# Mutating a minibinder against an archaeal CoA-binding protein

The target was a CoA-binding domain-containing protein from Archaea.

Target sequence: MILDKPAMIKDLLEKSKTIAVVGMSPNPERDSNKVGKYLIDIGYNVIPVNPTVTEIYGKKTYPSILDIPRDVKIDIVDIFRNPEASKEVVLQAPSLHPKAVWLQLGAESPDVIKTALSENLNVVYGICIMETHKKVSSDTFFSI

Starting binder sequence: NQADRALAALNRAIEAGDLEAALIYANMFYWYIDDDSPEYQRFYELVEKLFENGGSSEEEAEELWRLVLIMRERFEEFRRRQQ

Predicted starting complex, target first:
């Protein structure tokens, strides 16, 4: 289903531990790097997915989500790719049984979202996972 | 910035007459707009109906286009206040 209510998204973020960041760049000037770094810094287990490098911030990086070891439970597939590439990731995602796929801005299209829904995936789109986490978790930042 | 990219995507969908794309991009503005409004609650209901049930009547499509333009105007106002 589409997760478009703040309470649904807050619950997703609170119950998740491991996030695959697809298209995470090693370049600090890129949004995918800044977001991936934020998620690491706030305590998520981030798994970078990028076919061009083997490591980002000391995290082993995999060429695709299908290359992640099957004993690793992926809660969120966070996607920083164009819509065509995002559709390929969405078609692969059901094998990981994630709680949701998260389409970052520029990754989404009606076709990608319909594909995610046809695969029985929960989908978040059109908002940044970093900015959203800051917004829905601000009061809990100091309670841990 | 993320808000500028979202508005640009919405404007491209409106110019193309692509209702499904326009709804997708307009639906994410609830994070920036007062979500207590009756128009926004109605918009939510119609968007969920369209994507879960796989379509809309011609009358529902006209209402959705009107609501998309309202959501765009509110989002543009939100952006102006931040500048």

All structures were computed, and every verdict on binding came from a predicted interface rather than a measurement.

## R5L, E20Y and I24Y

Binder R5 grazed target L105, and E20 formed a salt bridge with target K114. Binder I24 lay against the target's P110, I113 and Y125.

In this mutant, the predicted hold on the target was weaker, so the parent stayed. No reliable pose emerged. Losing the salt bridge or crowding position 24 with a rigid ring could each have been responsible.

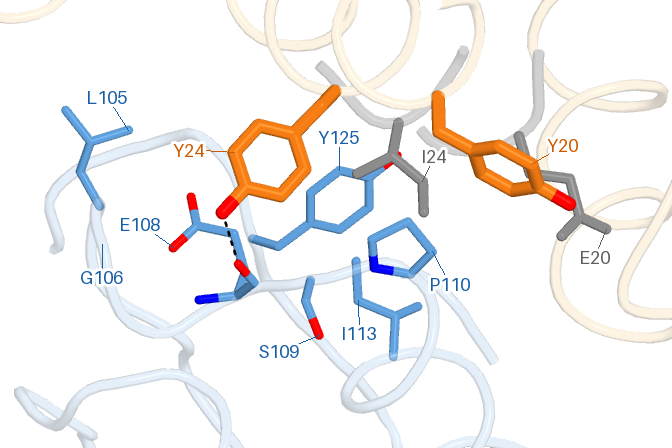
I24Y and E20Y near target P110, I113 and Y125, with old side chains gray, new ones orange and target residues blue. These views use one predicted model apiece and draw its polar contacts as dashes; the text goes by what most predictions agree on, which may be fewer bonds.

## W31F and Y44Q

Binder W31 packed against target P6, I9, I127, T132, K135 and V136, while Y44 rested on target D4 and K5.

Versus the parent, this mutant was predicted to bind about equally well, and it was not kept. F31 preserved most of the tryptophan's packing, and Q44 only brushed its neighbors. A smaller aromatic ring apparently sufficed on this largely nonpolar patch.

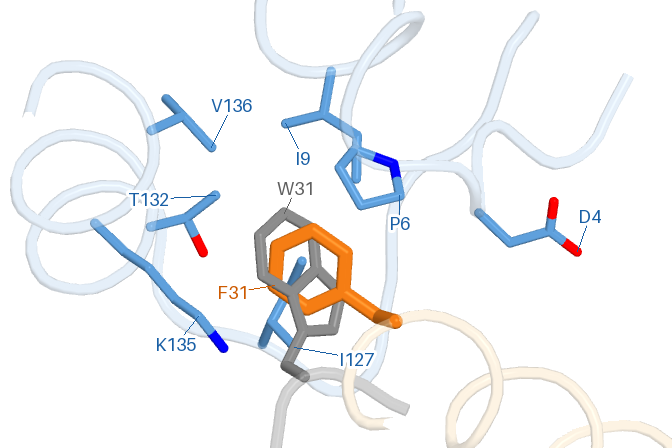
W31F among target P6, I9, I127, T132 and K135.

## Q2R, A6L and N27Y

Binder Q2 touched target L105 and I127 and hydrogen-bonded to the C128 backbone. A6 had no lasting contact, and N27 hydrogen-bonded to target D4 and Y125.

When these mutations were introduced, the modelled complex was weaker, and they were dropped. The binder could not be placed with confidence. Tyrosine may have been too large for the polar site at 27, though either other mutation could have contributed.

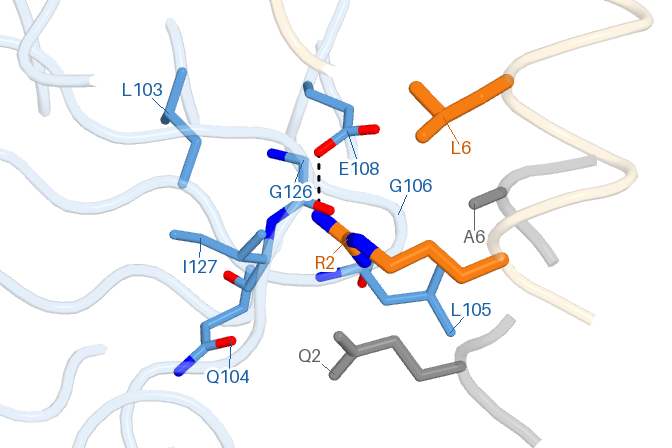
Q2R and A6L near target L105, G126 and I127.

## R5K, D18L and W31E

Binder R5 lay at the edge of target L105, and D18 sat in a loop without steady target contact. W31 covered the patch around target I9 and I127.

The mutant's computed grip was weaker, with no dependable pose, and the parent remained. W31E was the likeliest cause, since burying a carboxylate against nonpolar side chains is costly.

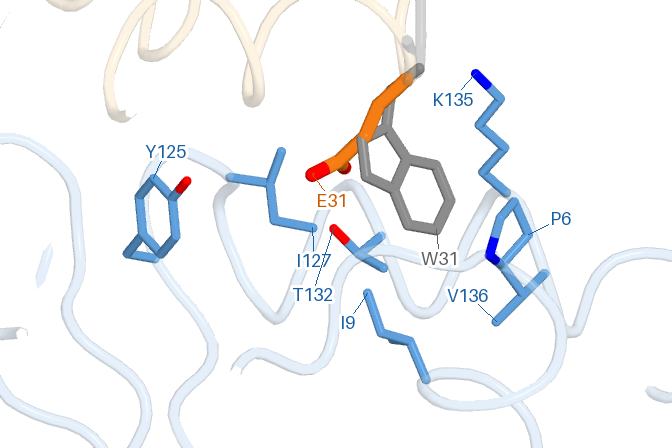
W31E overlaid on the parent's pose, near target P6, I9 and I127.

## Q2N and Y44F

Binder Q2 reached the backbone of target C128, and Y44, in the third helix, lay on target D4 and K5.

Against the parent, this was predicted to be an equally good binder, and neither mutation was retained. N2 lost the hydrogen bond, and both new residues made only glancing contact. Neither that bond nor the tyrosine hydroxyl seemed essential.

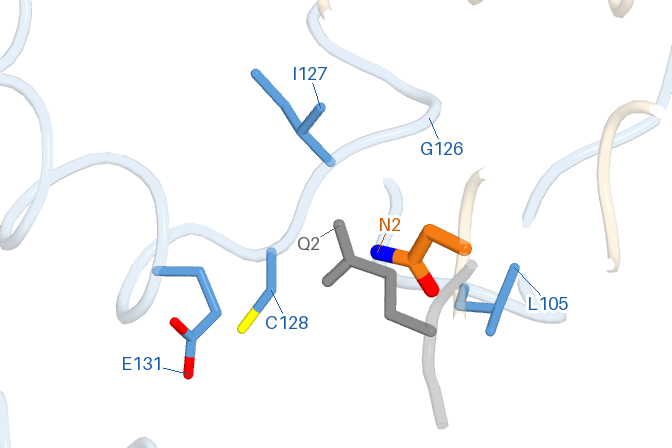
Q2N beside target L105, I127 and C128.

## Q2K, A6I and Y25N

Binder Q2 sat between target L105 and I127, A6 made no steady contact, and Y25 packed against target E108.

With these mutations, the predicted complex was weaker, and the parent was unchanged. There was no trustworthy pose to inspect. As in the Q2R mutant, a positive charge at 2 came with a larger residue at 6, so those effects could not be separated from each other or from losing Y25.

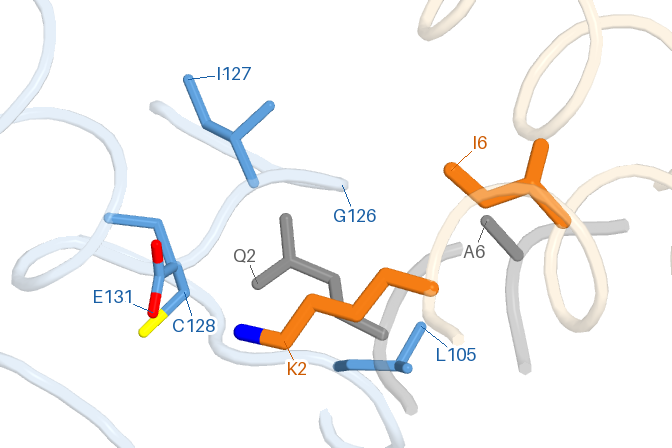
Q2K and A6I near target L105, I127 and C128.

## Q2Y, Y44F and E52A

Binder Q2 contacted target L105, I127 and C128, and Y44 touched target D4 and K5. E52 had no stable partner on the target.

In this mutant, the predicted hold was far stronger, and it became the parent. Y2 packed on target L105, F44 rested on D4, and A52 grazed L117. Binder I24 gained contact with target E108 and S109, while N27 traded its earlier hydrogen bonds for one to the Y125 backbone.

Y44F had made little difference alongside Q2N, which pointed toward the other two mutations. An aromatic ring against leucine and the removal of a charge near L117 were both plausible benefits.

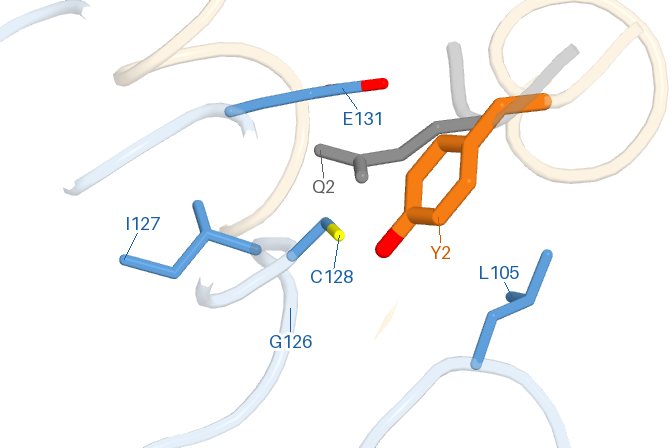
Q2Y beside target L105, G126 and I127.

## Y2I, I24D and W31V

Binder Y2 leaned on target L105, and I24 spanned target E108, S109, P110, I113 and Y125. W31 covered target P6, I9, I127 and T132.

Versus its parent, the mutant was predicted to be a much weaker binder and was discarded. It had no convincing pose, probably because two aromatic contacts shrank while an acid entered a largely hydrophobic site beside target E108.

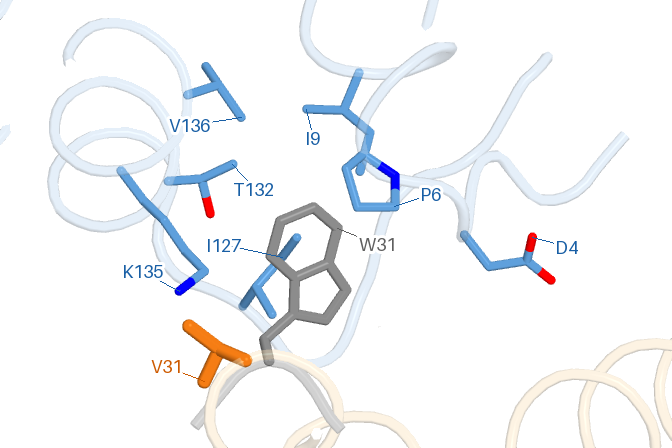
W31V superimposed on the parent's pose, near target I9, I127 and T132.

## I24M, N27H and D35H

Binder I24 occupied the site between target P110, I113 and Y125, and N27 bonded to the backbone of that tyrosine. D35, in a loop, had no persistent contact.

When these were introduced, the modelled complex was tighter, and all three were carried forward. M24 kept the isoleucine's partners, H27 hydrogen-bonded to and packed on target Y125, and H35 reached target P6. Binder Y2 also gained a bond to the target L105 backbone. Flexible methionine may have fitted better, and D35H removed an acid near target D4, but no single mutation could be credited.

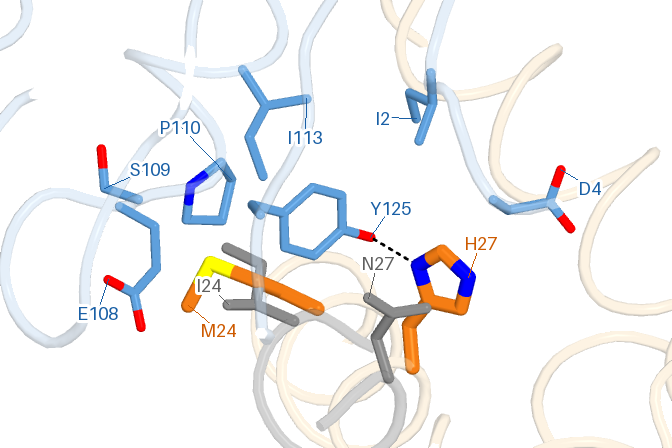
I24M and N27H near target D4, P110, I113 and Y125.

## E20G, H27Y and F51M

Binder E20 touched target P110 and paired with K114, and H27 engaged target Y125. F51 packed against target P110, I113 and K114.

The mutant's predicted hold was far weaker, and it was set aside. As before with tyrosine at 27, no reliable pose appeared. However, glycine also removed the salt bridge and could have loosened the helix, while F51M gave up an aromatic ring.

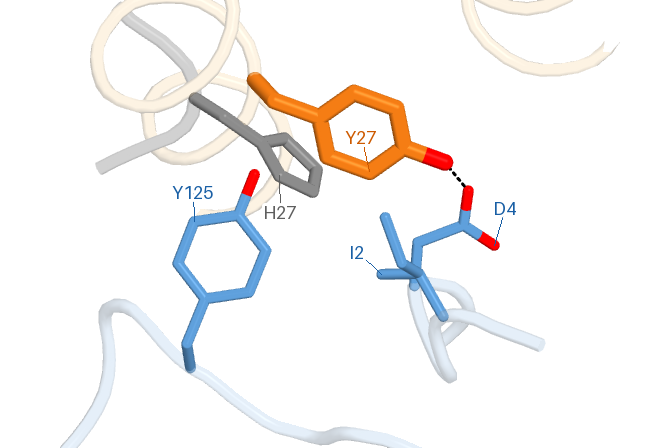
H27Y near target I2, D4 and Y125.

## I33L and E48Q

Binder I33 lay in a loop with no steady target contact. E48 packed on target M1 and hydrogen-bonded to the I2 backbone.

Compared with the parent, this mutant was expected to bind more strongly, and it took over as parent. The contacts did not explain the gain, since Q48 kept the same ones and L33 still had none. Neutralizing a charge near target D4 may have helped, as might a subtle change in the binder's loop.

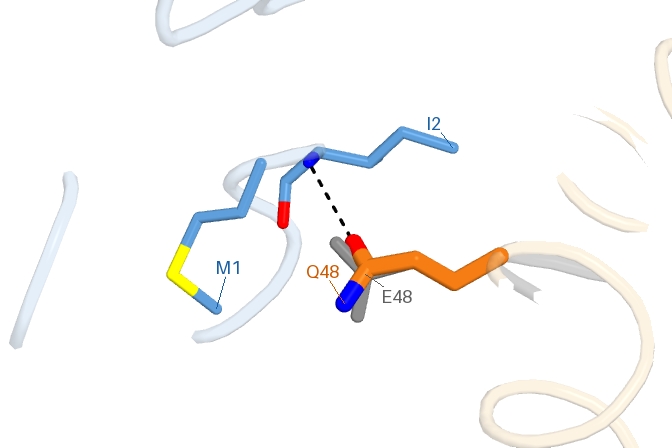
E48Q beside target M1 and I2.

## E20D, Y32R and F78R

Binder E20 paired with target K114, Y32 just reached target K135, and F78, in the fourth helix, had no regular target contact.

With these mutations, the computed complex was far weaker, so none was kept. D20 retained the salt bridge, and neither arginine engaged the target, yet binder Y2 lost its contacts with target I127 and C128. Replacing two aromatics with charges may have disturbed the binder's own packing.

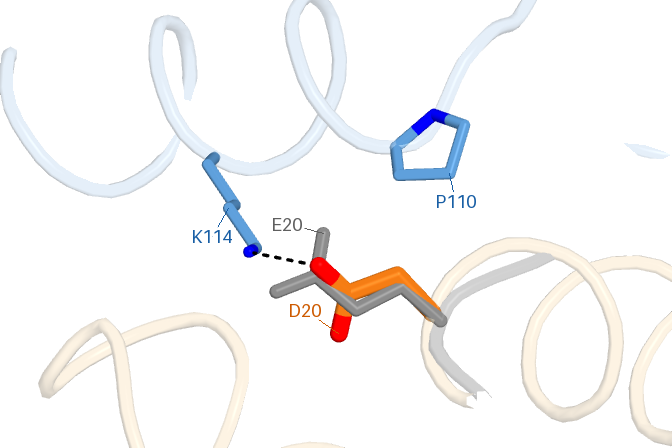
E20D beside target P110 and K114.

## E20Y, H35T and A52N

Binder E20 formed its salt bridge to target K114, H35 now rested on target D4, and A52 skimmed target L117.

In this mutant, the modelled grip was much weaker, and the parent stood. Y20 packed against target P110 and K114 but could not form the ion pair. T35 lost contact, N52 still skimmed L117, and binder Q48 left target M1. The missing charge and loop contact were both plausible costs.

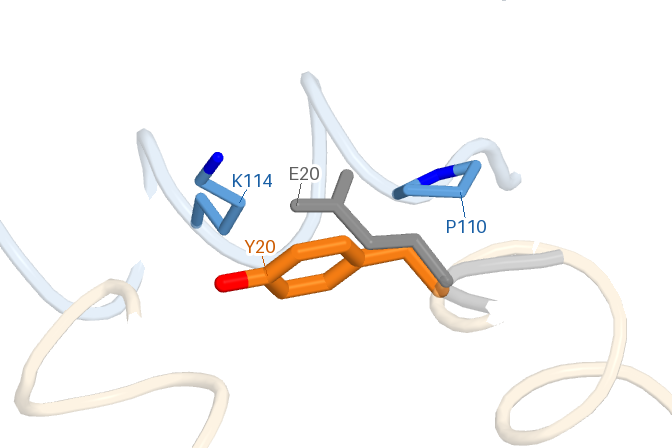
E20Y against target P110 and K114.

## Y2F, R5K and Y32S

Binder Y2 bonded to the target L105 backbone and packed on L105, G126, I127 and C128. R5 also touched L105, and Y32 grazed target K135.

Versus the parent, the mutant was predicted to bind about as well and was not adopted. F2 kept only the L105 packing, K5 lost contact, and S32 brushed target I144. The ring at 2 therefore seemed to matter more than its hydroxyl, and neither R5 nor Y32 looked essential.

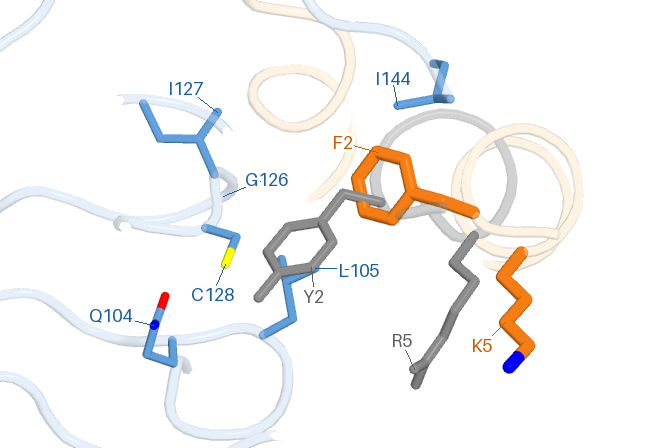
Y2F and R5K near target L105, I127 and C128.

## M24I, M28Q and E60D

Binder M24 stretched across target E108, S109, P110, I113 and Y125, and M28 lay on target E108, Y125 and G126. E60 had no steady target contact.

When these were introduced, the predicted complex was far weaker, and they were rejected. I24 no longer reached E108, Q28 touched only G126, and D60 made no contact. Isoleucine had been workable at 24 in earlier parents, so the polar Q28 was a reasonable suspect, although it was never tested alone.

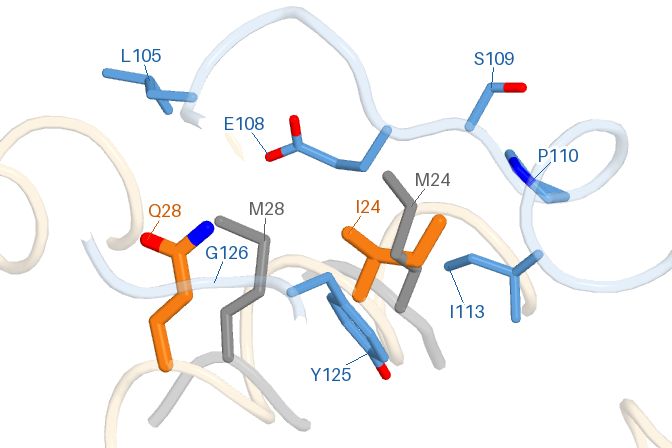
M24I and M28Q near target E108, P110, Y125 and G126.

## E20D and A21T

Binder E20 lay on target P110 while pairing with K114, and neighboring A21 only grazed P110.

The mutant's predicted hold was weaker, and the parent remained. Both positions kept their contacts, but binder Y2, Y30 and W31 lost packing against target G126, I127 and T132, respectively. Aspartate and threonine favor helices less than the residues they replaced, so the second helix may have shifted.

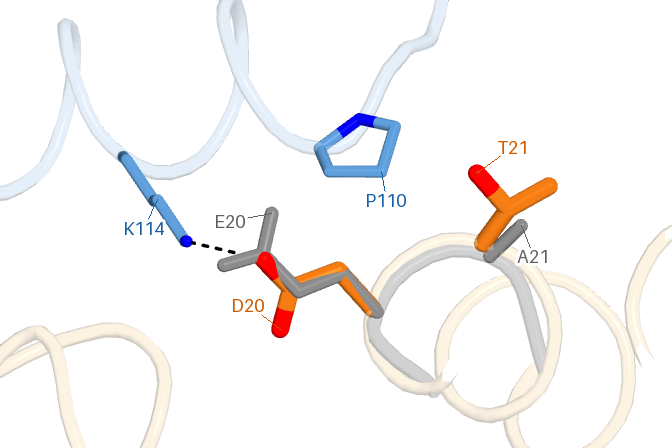
E20D and A21T beside target P110 and K114.

## Y30A and Q48N

Binder Y30 packed on target D4 and I127 and hydrogen-bonded to the Y125 backbone. Q48 touched target M1 and bonded to the I2 backbone.

Against the parent, this was predicted to be a far weaker binder, and it was dropped. A30 made no steady contact, whereas N48 kept the backbone bond and packed on I2 instead of M1. Removing the tyrosine, with both its packing and its hydrogen bond, was probably the larger loss.

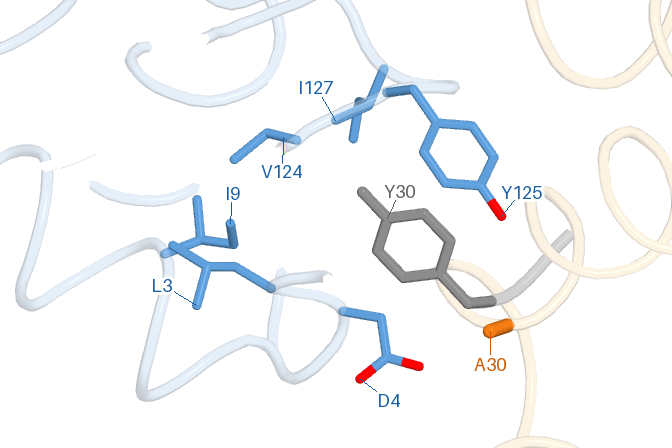
Y30A near target D4, Y125 and I127.

## E20Q, Q48E and F51Y

Binder E20 paired with target K114, Q48 engaged target M1 and I2, and F51 covered target P110, I113 and K114.

With these mutations, the modelled complex was far weaker, and they were not kept. Q20 lost the salt bridge, Y51 lost its K114 contact, and E48 sat close to the like charge of target D4. That repulsion fitted the earlier gain with E48Q, though all three mutations could have hurt.

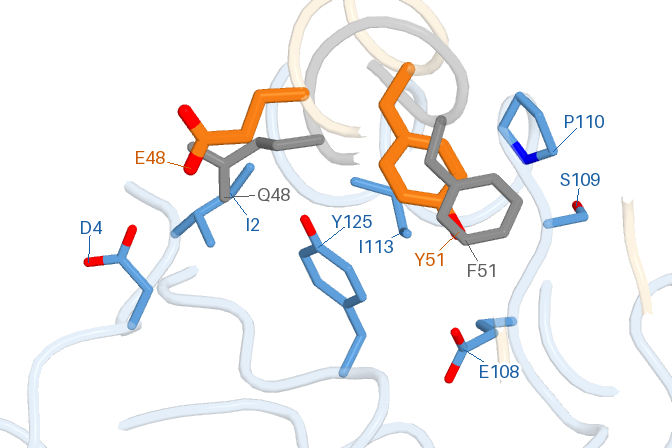
F51Y and Q48E near target D4, P110 and I113, with the parent overlaid on the mutant's pose.

## The resulting design

The best design was the I33L and E48Q mutant, which also carried Q2Y, I24M, N27H, D35H, Y44F and E52A. Its interface was modelled with confidence, and it was predicted to bind far better than the starting binder.

Final sequence: NYADRALAALNRAIEAGDLEAALMYAHMFYWYLDHDSPEYQRFFELVQKLFANGGSSEEEAEELWRLVLIMRERFEEFRRRQQ

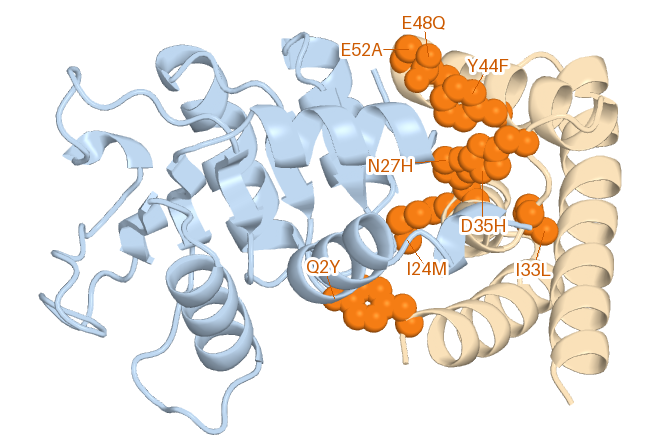
The whole final complex, with the target pale blue, the binder pale orange and side chains that differ from the start as orange spheres.

## What this target wants from a binder

The predictions favored a largely hydrophobic face centered on the binder's second helix, although mutations always came in groups and individual preferences remained inferences. Methionines at 24 and 28 covered the surface around target E108 and Y125, with F51 alongside on P110 and I113. Aromatic residues suited position 2, against target L105, and position 31, against I9 and I127; phenylalanine was tolerated at both. Tyrosine at 30 supplied packing and a bond to the target Y125 backbone.

Around this face, the predictions favored glutamate at 20 for target K114, histidine at 27 for D4 and Y125, and neutral glutamine at 48 for the target's N-terminus. Binder H35, Y40 and F44 also met D4, while positions 5, 32 and 44 appeared more forgiving.

The changes to avoid, going by the mutants predicted to bind less well, were acids at 24, 31 or 48, positive charge at 2, tyrosine at 24 or 27, small side chains at 30 or 31, and any of the tested replacements for E20, even aspartate.